# Side-chain swaps in a minibinder against UPF0751 protein DSY3086

The target is UPF0751 protein DSY3086 from Desulfitobacterium hafniense: MKLAIIGGYNFERHSKSMGKLKNIELRFHDGVPKKNNKKVLENLIKDTDCVIIVQMVCSHSSMWDAKDVARKYNKKIYYSQAKGLASVLTMIEKEHGIRTA

The starting design is a 69-residue minibinder: SPSLISAERRRYRRLAIPLIRQIRKDNNNEISAAVLYLLVFERLEDRGVDVSDDLFDLIFDVVEEEMSQ

All structures and binding effects described here come from computation, not from measurement.

## The site

Binder helix 2 lies against a largely nonpolar patch formed by target M18, L21, L85, A86 and L89, with target H14 alongside. Binder helix 3 meets a polar, positively charged stretch made of target R13, K16, S17 and K20. The binder loop before helix 2 reaches target E93 and the target's tail around T100.

Each trial makes swaps in the parent, meaning the best binder so far, and is compared with it.

## Trial 1: Y37->H/F56->D

Y37, in helix 2, hydrogen-bonds to target H14 and rests against S17 and M18. Binder F56, in helix 3, covers target R13 and H14. For this binder, the pair is predicted to hinder binding severely.

No reliable bound arrangement emerges. Replacing large aromatic rings with smaller polar groups probably strips away packing around target H14, though neither swap is tested alone.

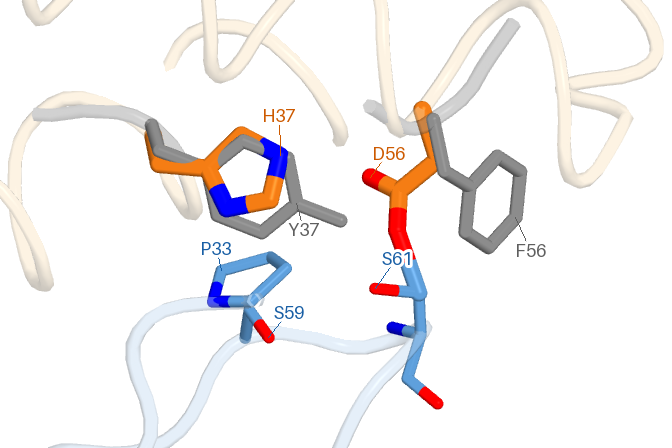
Y37->H/F56->D near target P33, S59 and S61, with the parent overlaid on the new pose, old side chains gray, new ones orange and target residues blue. Dashes in these pictures mark polar contacts in a single prediction; a bond that most other predictions lack is treated as absent in the text.

## Trial 2: D61->W

Consider D61->W, which replaces a helix 3 aspartate salt-bridged to target K20. Relative to the parent, predicted affinity is about level, and the swap is not kept.

The tryptophan finds no lasting partner, and binder D57 loses its bridge to target K16. The charge pair at position 61 seems to contribute little, as is common for exposed salt bridges.

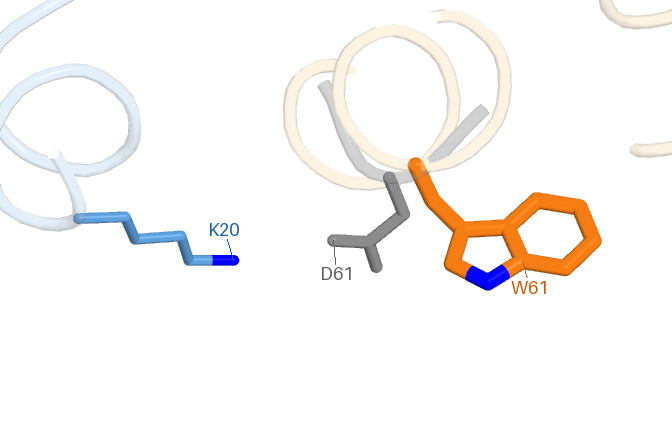
D61->W beside target K20.

## Trial 3: A34->L/V35->I

In helix 2, A34 sits against target L21 and T100, and its neighbor V35 against target L89. Where these swaps are made, modelled affinity drops steeply.

The binder cannot be placed with confidence. Both positions stay nonpolar but grow, which suggests that at least one has little room to spare.

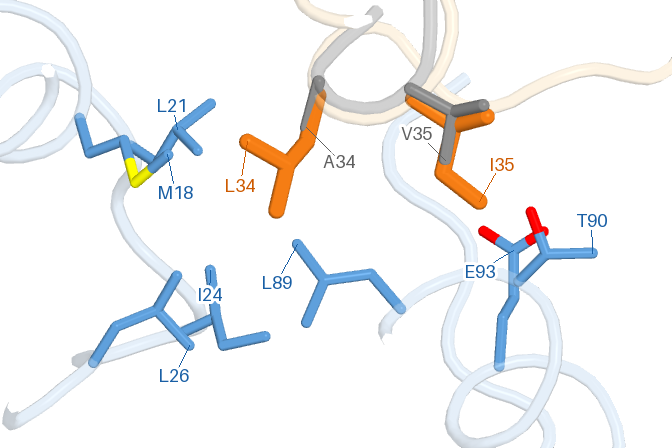
A34->L/V35->I among target M18, L21, I24 and L89.

## Trial 4: F60->A

The ring of F60, in helix 3, spans target S17, M18, K20 and L21. Computed for F60->A: weaker binding to the target.

The alanine reaches only target L21, and binder A34 loses its hold on target L21 and T100. In this parent, the ring appears to supply useful packing that a methyl group cannot replace.

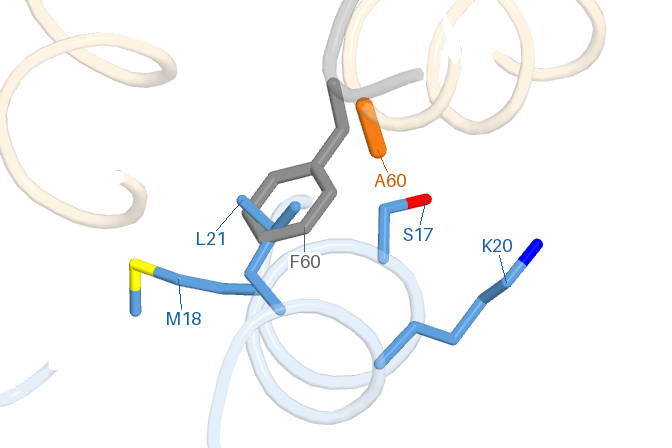
F60->A facing target S17, M18, K20 and L21.

## Trial 5: A33->Q/L38->A

In helix 2, A33 grazes target T100, while binder L38 presses on target H14, L85, A86 and L89. Making both swaps strengthens predicted binding, and this variant becomes the parent.

Binder Q33 forms a backbone-to-backbone hydrogen bond with target T100, and binder A38 still meets target L85 and A86. Binder E42 now hydrogen-bonds to the backbone of those same residues, and the backbone of binder V51 bonds to target R13, which loses its salt bridge to binder E45. A smaller residue at 38 may let the helix settle differently, but the swaps' contributions cannot be separated.

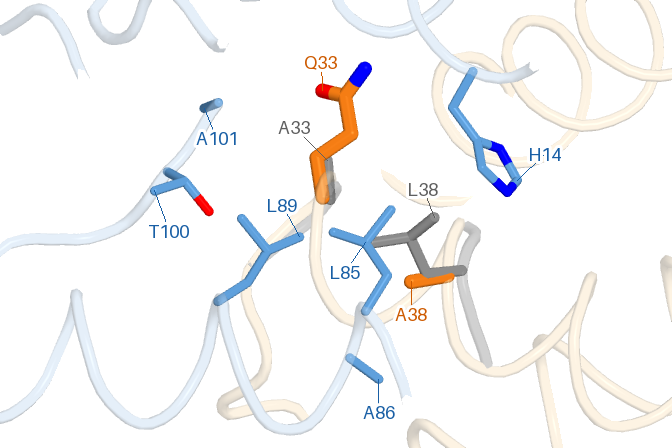
A33->Q/L38->A with target H14, L85, A86, L89 and T100.

## Trial 6: A34->K/F41->H

A34 nestles against target L21 and T100, sharing a backbone hydrogen bond with the latter. Further along helix 2, F41 leans on target H14. For this binder, the swaps are expected to hinder binding greatly.

The model offers no trustworthy complex. A long, charged lysine may fit poorly at 34, consistent with the earlier leucine variant, although the histidine could also matter.

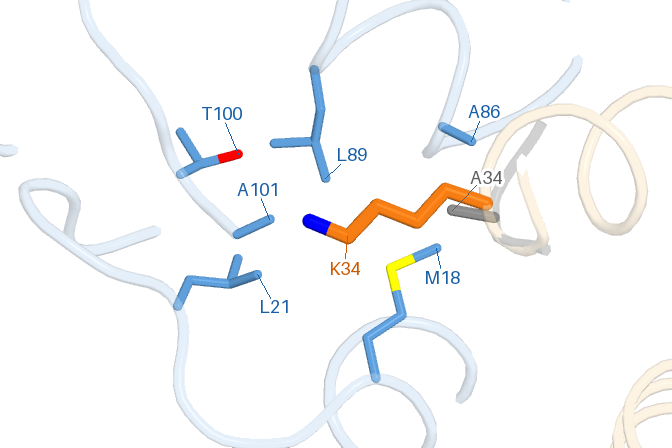
A34->K near target M18, L21, L89 and T100, with the parent overlaid on the new pose.

## Trial 7: Q33->H/E42->L/V51->E

Consider these swaps at hydrogen-bonding positions. In helix 2, Q33 bonds to target T100 and binder E42 to target L85 and A86, while the binder's loop residue V51 bonds to target R13. Relative to the parent, computed affinity is sharply lowered.

The resulting pose is too uncertain to read. Positions 33 and 51 bond through backbone atoms, which remain, but leucine cannot reproduce glutamate's side-chain bonds. That makes E42->L a plausible, unproven cause.

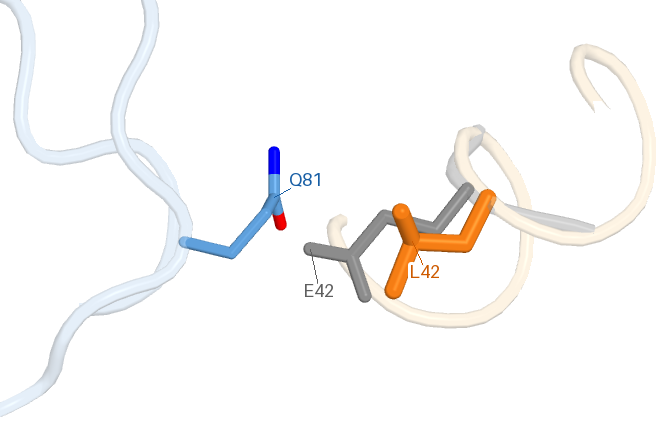
E42->L near target Q81, with the parent overlaid on the new pose.

## Trial 8: F41->V/F60->A

Binder F41 contacts target H14, and binder F60 lies over target S17, K20 and L21. Where both rings are removed, predicted affinity slips slightly.

The valine still touches target H14, and the alanine keeps target S17. Binder Q33 gains target L21 and K22, and binder A34 meets target I24, which may partly offset the lost packing.

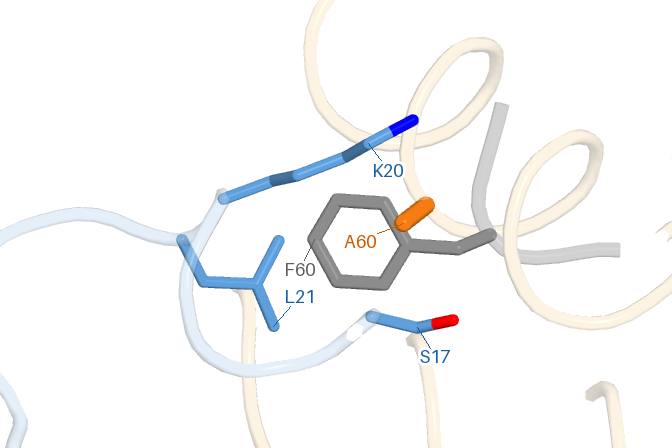
F60->A beside target S17, K20 and L21.

## Trial 9: F41->P

Here F41, the helix 2 partner of target H14, changes alone. Computed for F41->P: weaker binding to the target.

Proline only brushes target H14, and binder Q33 loses its backbone bond to target T100. Lacking an amide hydrogen, proline probably disturbs the helix as well as offering less surface.

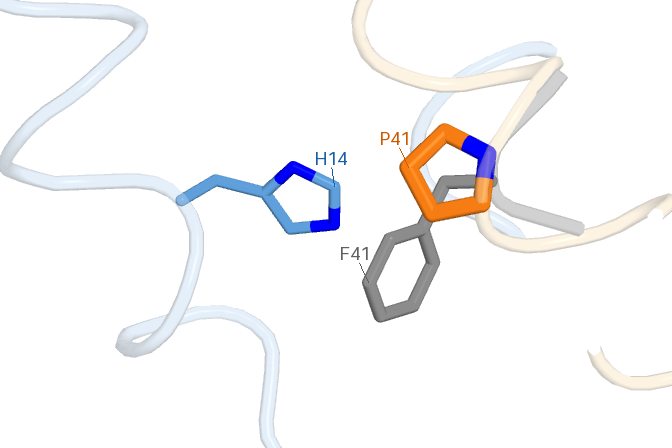
F41->P next to target H14.

## Trial 10: D61->E

Binder D61 pairs with target K20, and glutamate carries the same charge on a longer chain. This swap leaves predicted binding essentially as it is, so the parent stays.

E61 makes no persistent target contact. As with tryptophan, the bridge disappears at little apparent cost.

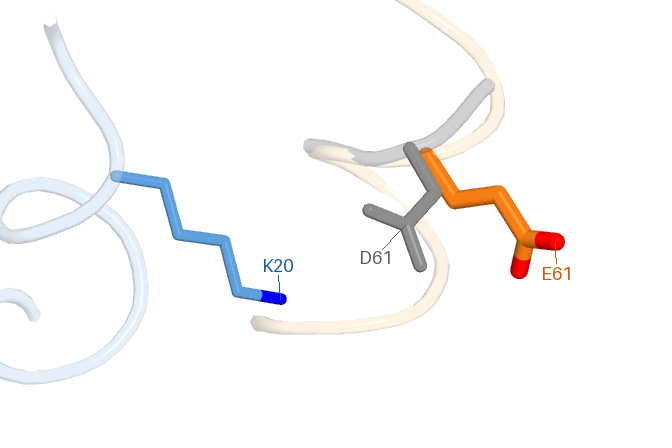
D61->E beside target K20.

## Trial 11: A38->F/L39->S

In helix 2, A38 faces target L85 and A86, and its neighbor L39 also rests on target A86. For this binder, the combination strongly hinders modelled binding.

The phenylalanine reaches widely, to target F11, H14, M18, L26, L85, A86 and L89, while the serine scarcely meets A86. Binder I31 and S32 lose hydrogen bonds to the target's tail. More contacts need not mean a better fit: the ring may wedge the helix out of position, or losing the leucine may be costly.

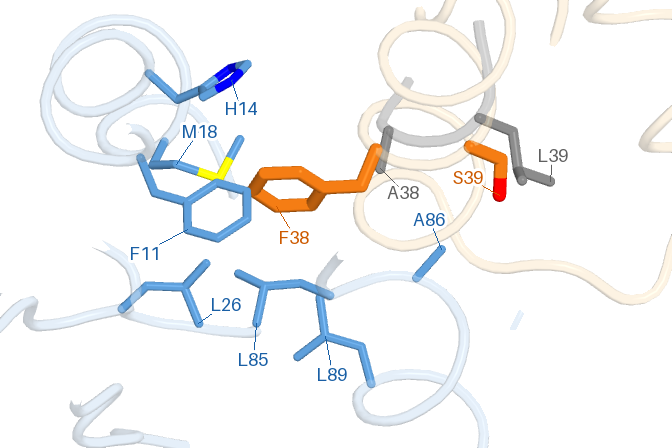
A38->F/L39->S among target F11, H14, M18, L26, L85, A86 and L89.

## Trial 12: I5->S/F56->M/F60->A

I5 sits in a binder loop with no stable target partner. Binder F56 covers target R13 and H14 and bonds through its backbone to S17, while binder F60 covers target S17, K20 and L21. Together the swaps slightly strengthen predicted binding, and all are carried forward.

The serine stays off the interface, the methionine retains target R13 and H14, and the alanine touches target S17 and K20. Binder Q33 and Y37 take up contact with target L21. Since F60->A fares worse in earlier settings, its effect probably depends on its neighbors, perhaps the flexible methionine.

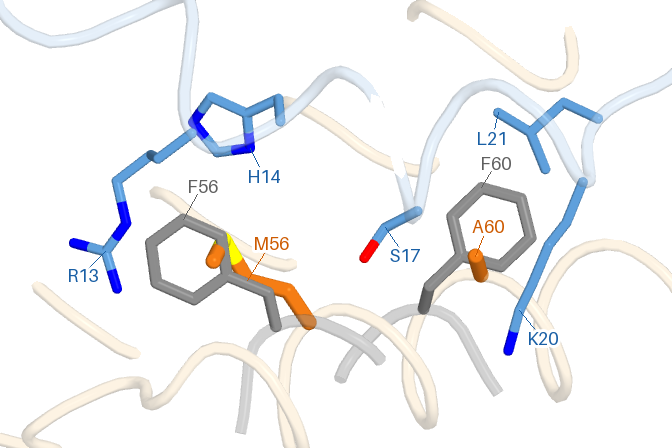
F56->M/F60->A with target R13, H14, S17, K20 and L21.

## Trial 13: I31->V/L39->M/F41->V

The binder's loop residue I31 skims target R99, while binder L39 and F41 contact target A86 and H14, respectively. Where these swaps are made, expected affinity is roughly preserved, and they are not adopted.

Each new side chain touches the target only lightly. Target R13 regains its salt bridge with binder E45 but loses its bond to binder V51, so gains and losses may cancel.

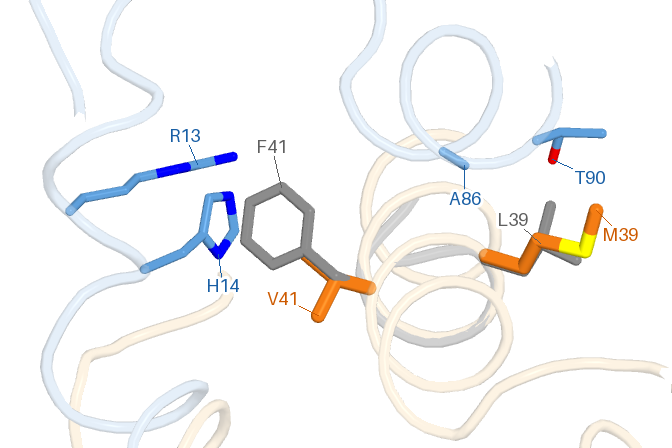
L39->M/F41->V near target R13, H14, A86 and T90.

## Trial 14: M56->H/E64->Y

In helix 3, M56 lies against target R13 and H14, and binder E64 just reaches target K20 and K22. Computed for this pair: much weaker binding.

No dependable pose is available to explain it. Histidine, like the earlier aspartate, may be too polar for position 56, but an effect of the bulky tyrosine cannot be excluded.

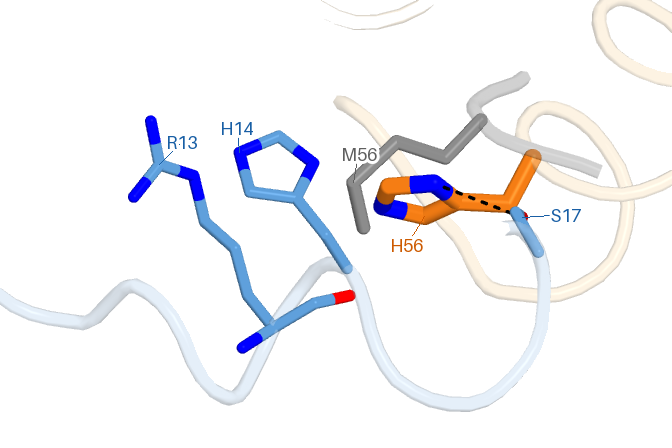
M56->H with target R13, H14 and S17.

## Trial 15: E64->I

Binder E64, in glancing contact with target K20 and K22, now changes alone. The swap slightly strengthens computed binding, and this variant becomes the parent.

The isoleucine settles against target K20 and L21, while binder D57 and A60 give up some packing on that lysine. A nonpolar group probably suits the leucine and the lysine's hydrocarbon stem better than a loosely placed charge does.

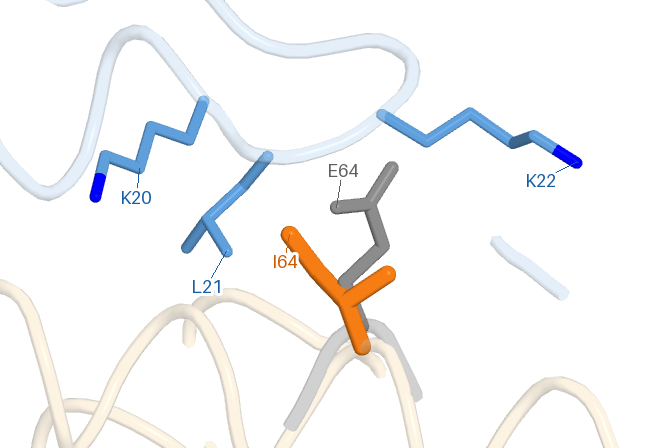
E64->I beside target K20, L21 and K22.

## Trial 16: F41->E/D57->Q/D61->Q

Consider this change in charges. Binder F41 touches target H14, binder D57 forms salt bridges with target K16 and K20 and hydrogen-bonds to S17, and binder D61 pairs with target K20. Relative to the parent, predicted affinity is lowered.

The glutamate still meets target H14. Binder Q57 hydrogen-bonds to target K20, but the salt bridges are gone and binder Q61 has no steady partner. Because position 61 tolerates other swaps, the changes at 57 or 41 are likelier causes.

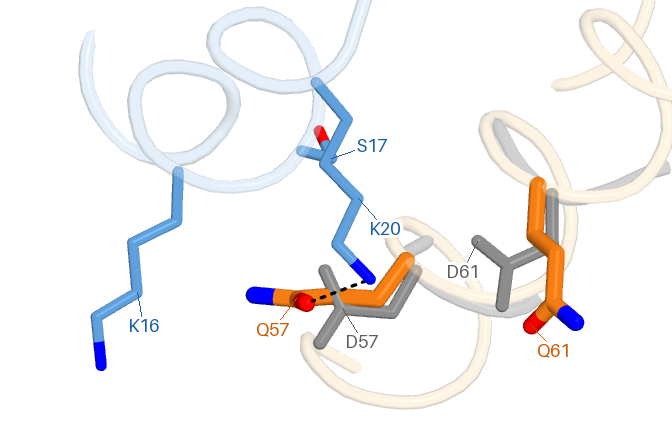
D57->Q/D61->Q facing target K16, S17 and K20.

## The resulting design

The best design comes from trial 15 and carries I5->S/A33->Q/L38->A/F56->M/F60->A/E64->I. Its interface is modelled with confidence, and its predicted binding is far better than that of the start.

Its sequence is: SPSLSSAERRRYRRLAIPLIRQIRKDNNNEISQAVLYALVFERLEDRGVDVSDDLMDLIADVVIEEMSQ

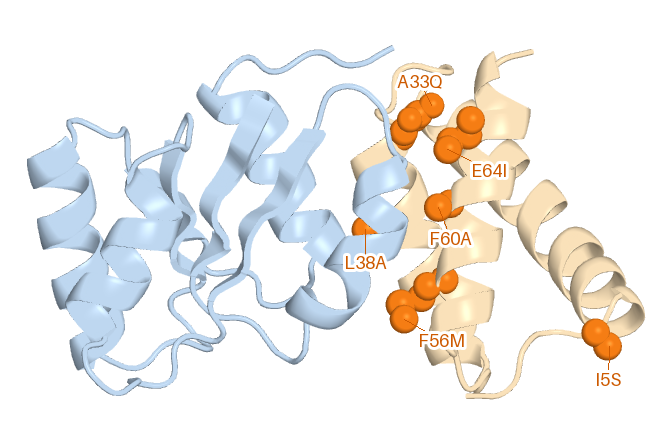
The final complex, with the target pale blue, the binder pale orange and side chains that differ from the start as orange spheres.

## What this target wants from a binder

On binder helix 2, the predictions favor small residues at 34 and 38 against the nonpolar patch, flanked by nonpolar V35 and L39. They also favor aromatic Y37 beside target H14, Q33 near target L21 and K22, and a hydrogen-bonding glutamate at 42 for the backbone of target L85 and A86.

On helix 3, they favor methionine or phenylalanine at 56, aspartate at 57 facing target K16 and K20, and isoleucine at 64. Alanine at 60 depends on context, while position 61 is permissive.

The predictions argue against bulk at 34 or 38, proline at 41, polar residues at 56, and removing the acids at 42 or 57. Most of these preferences come from combined swaps, so they remain inferences about individual positions.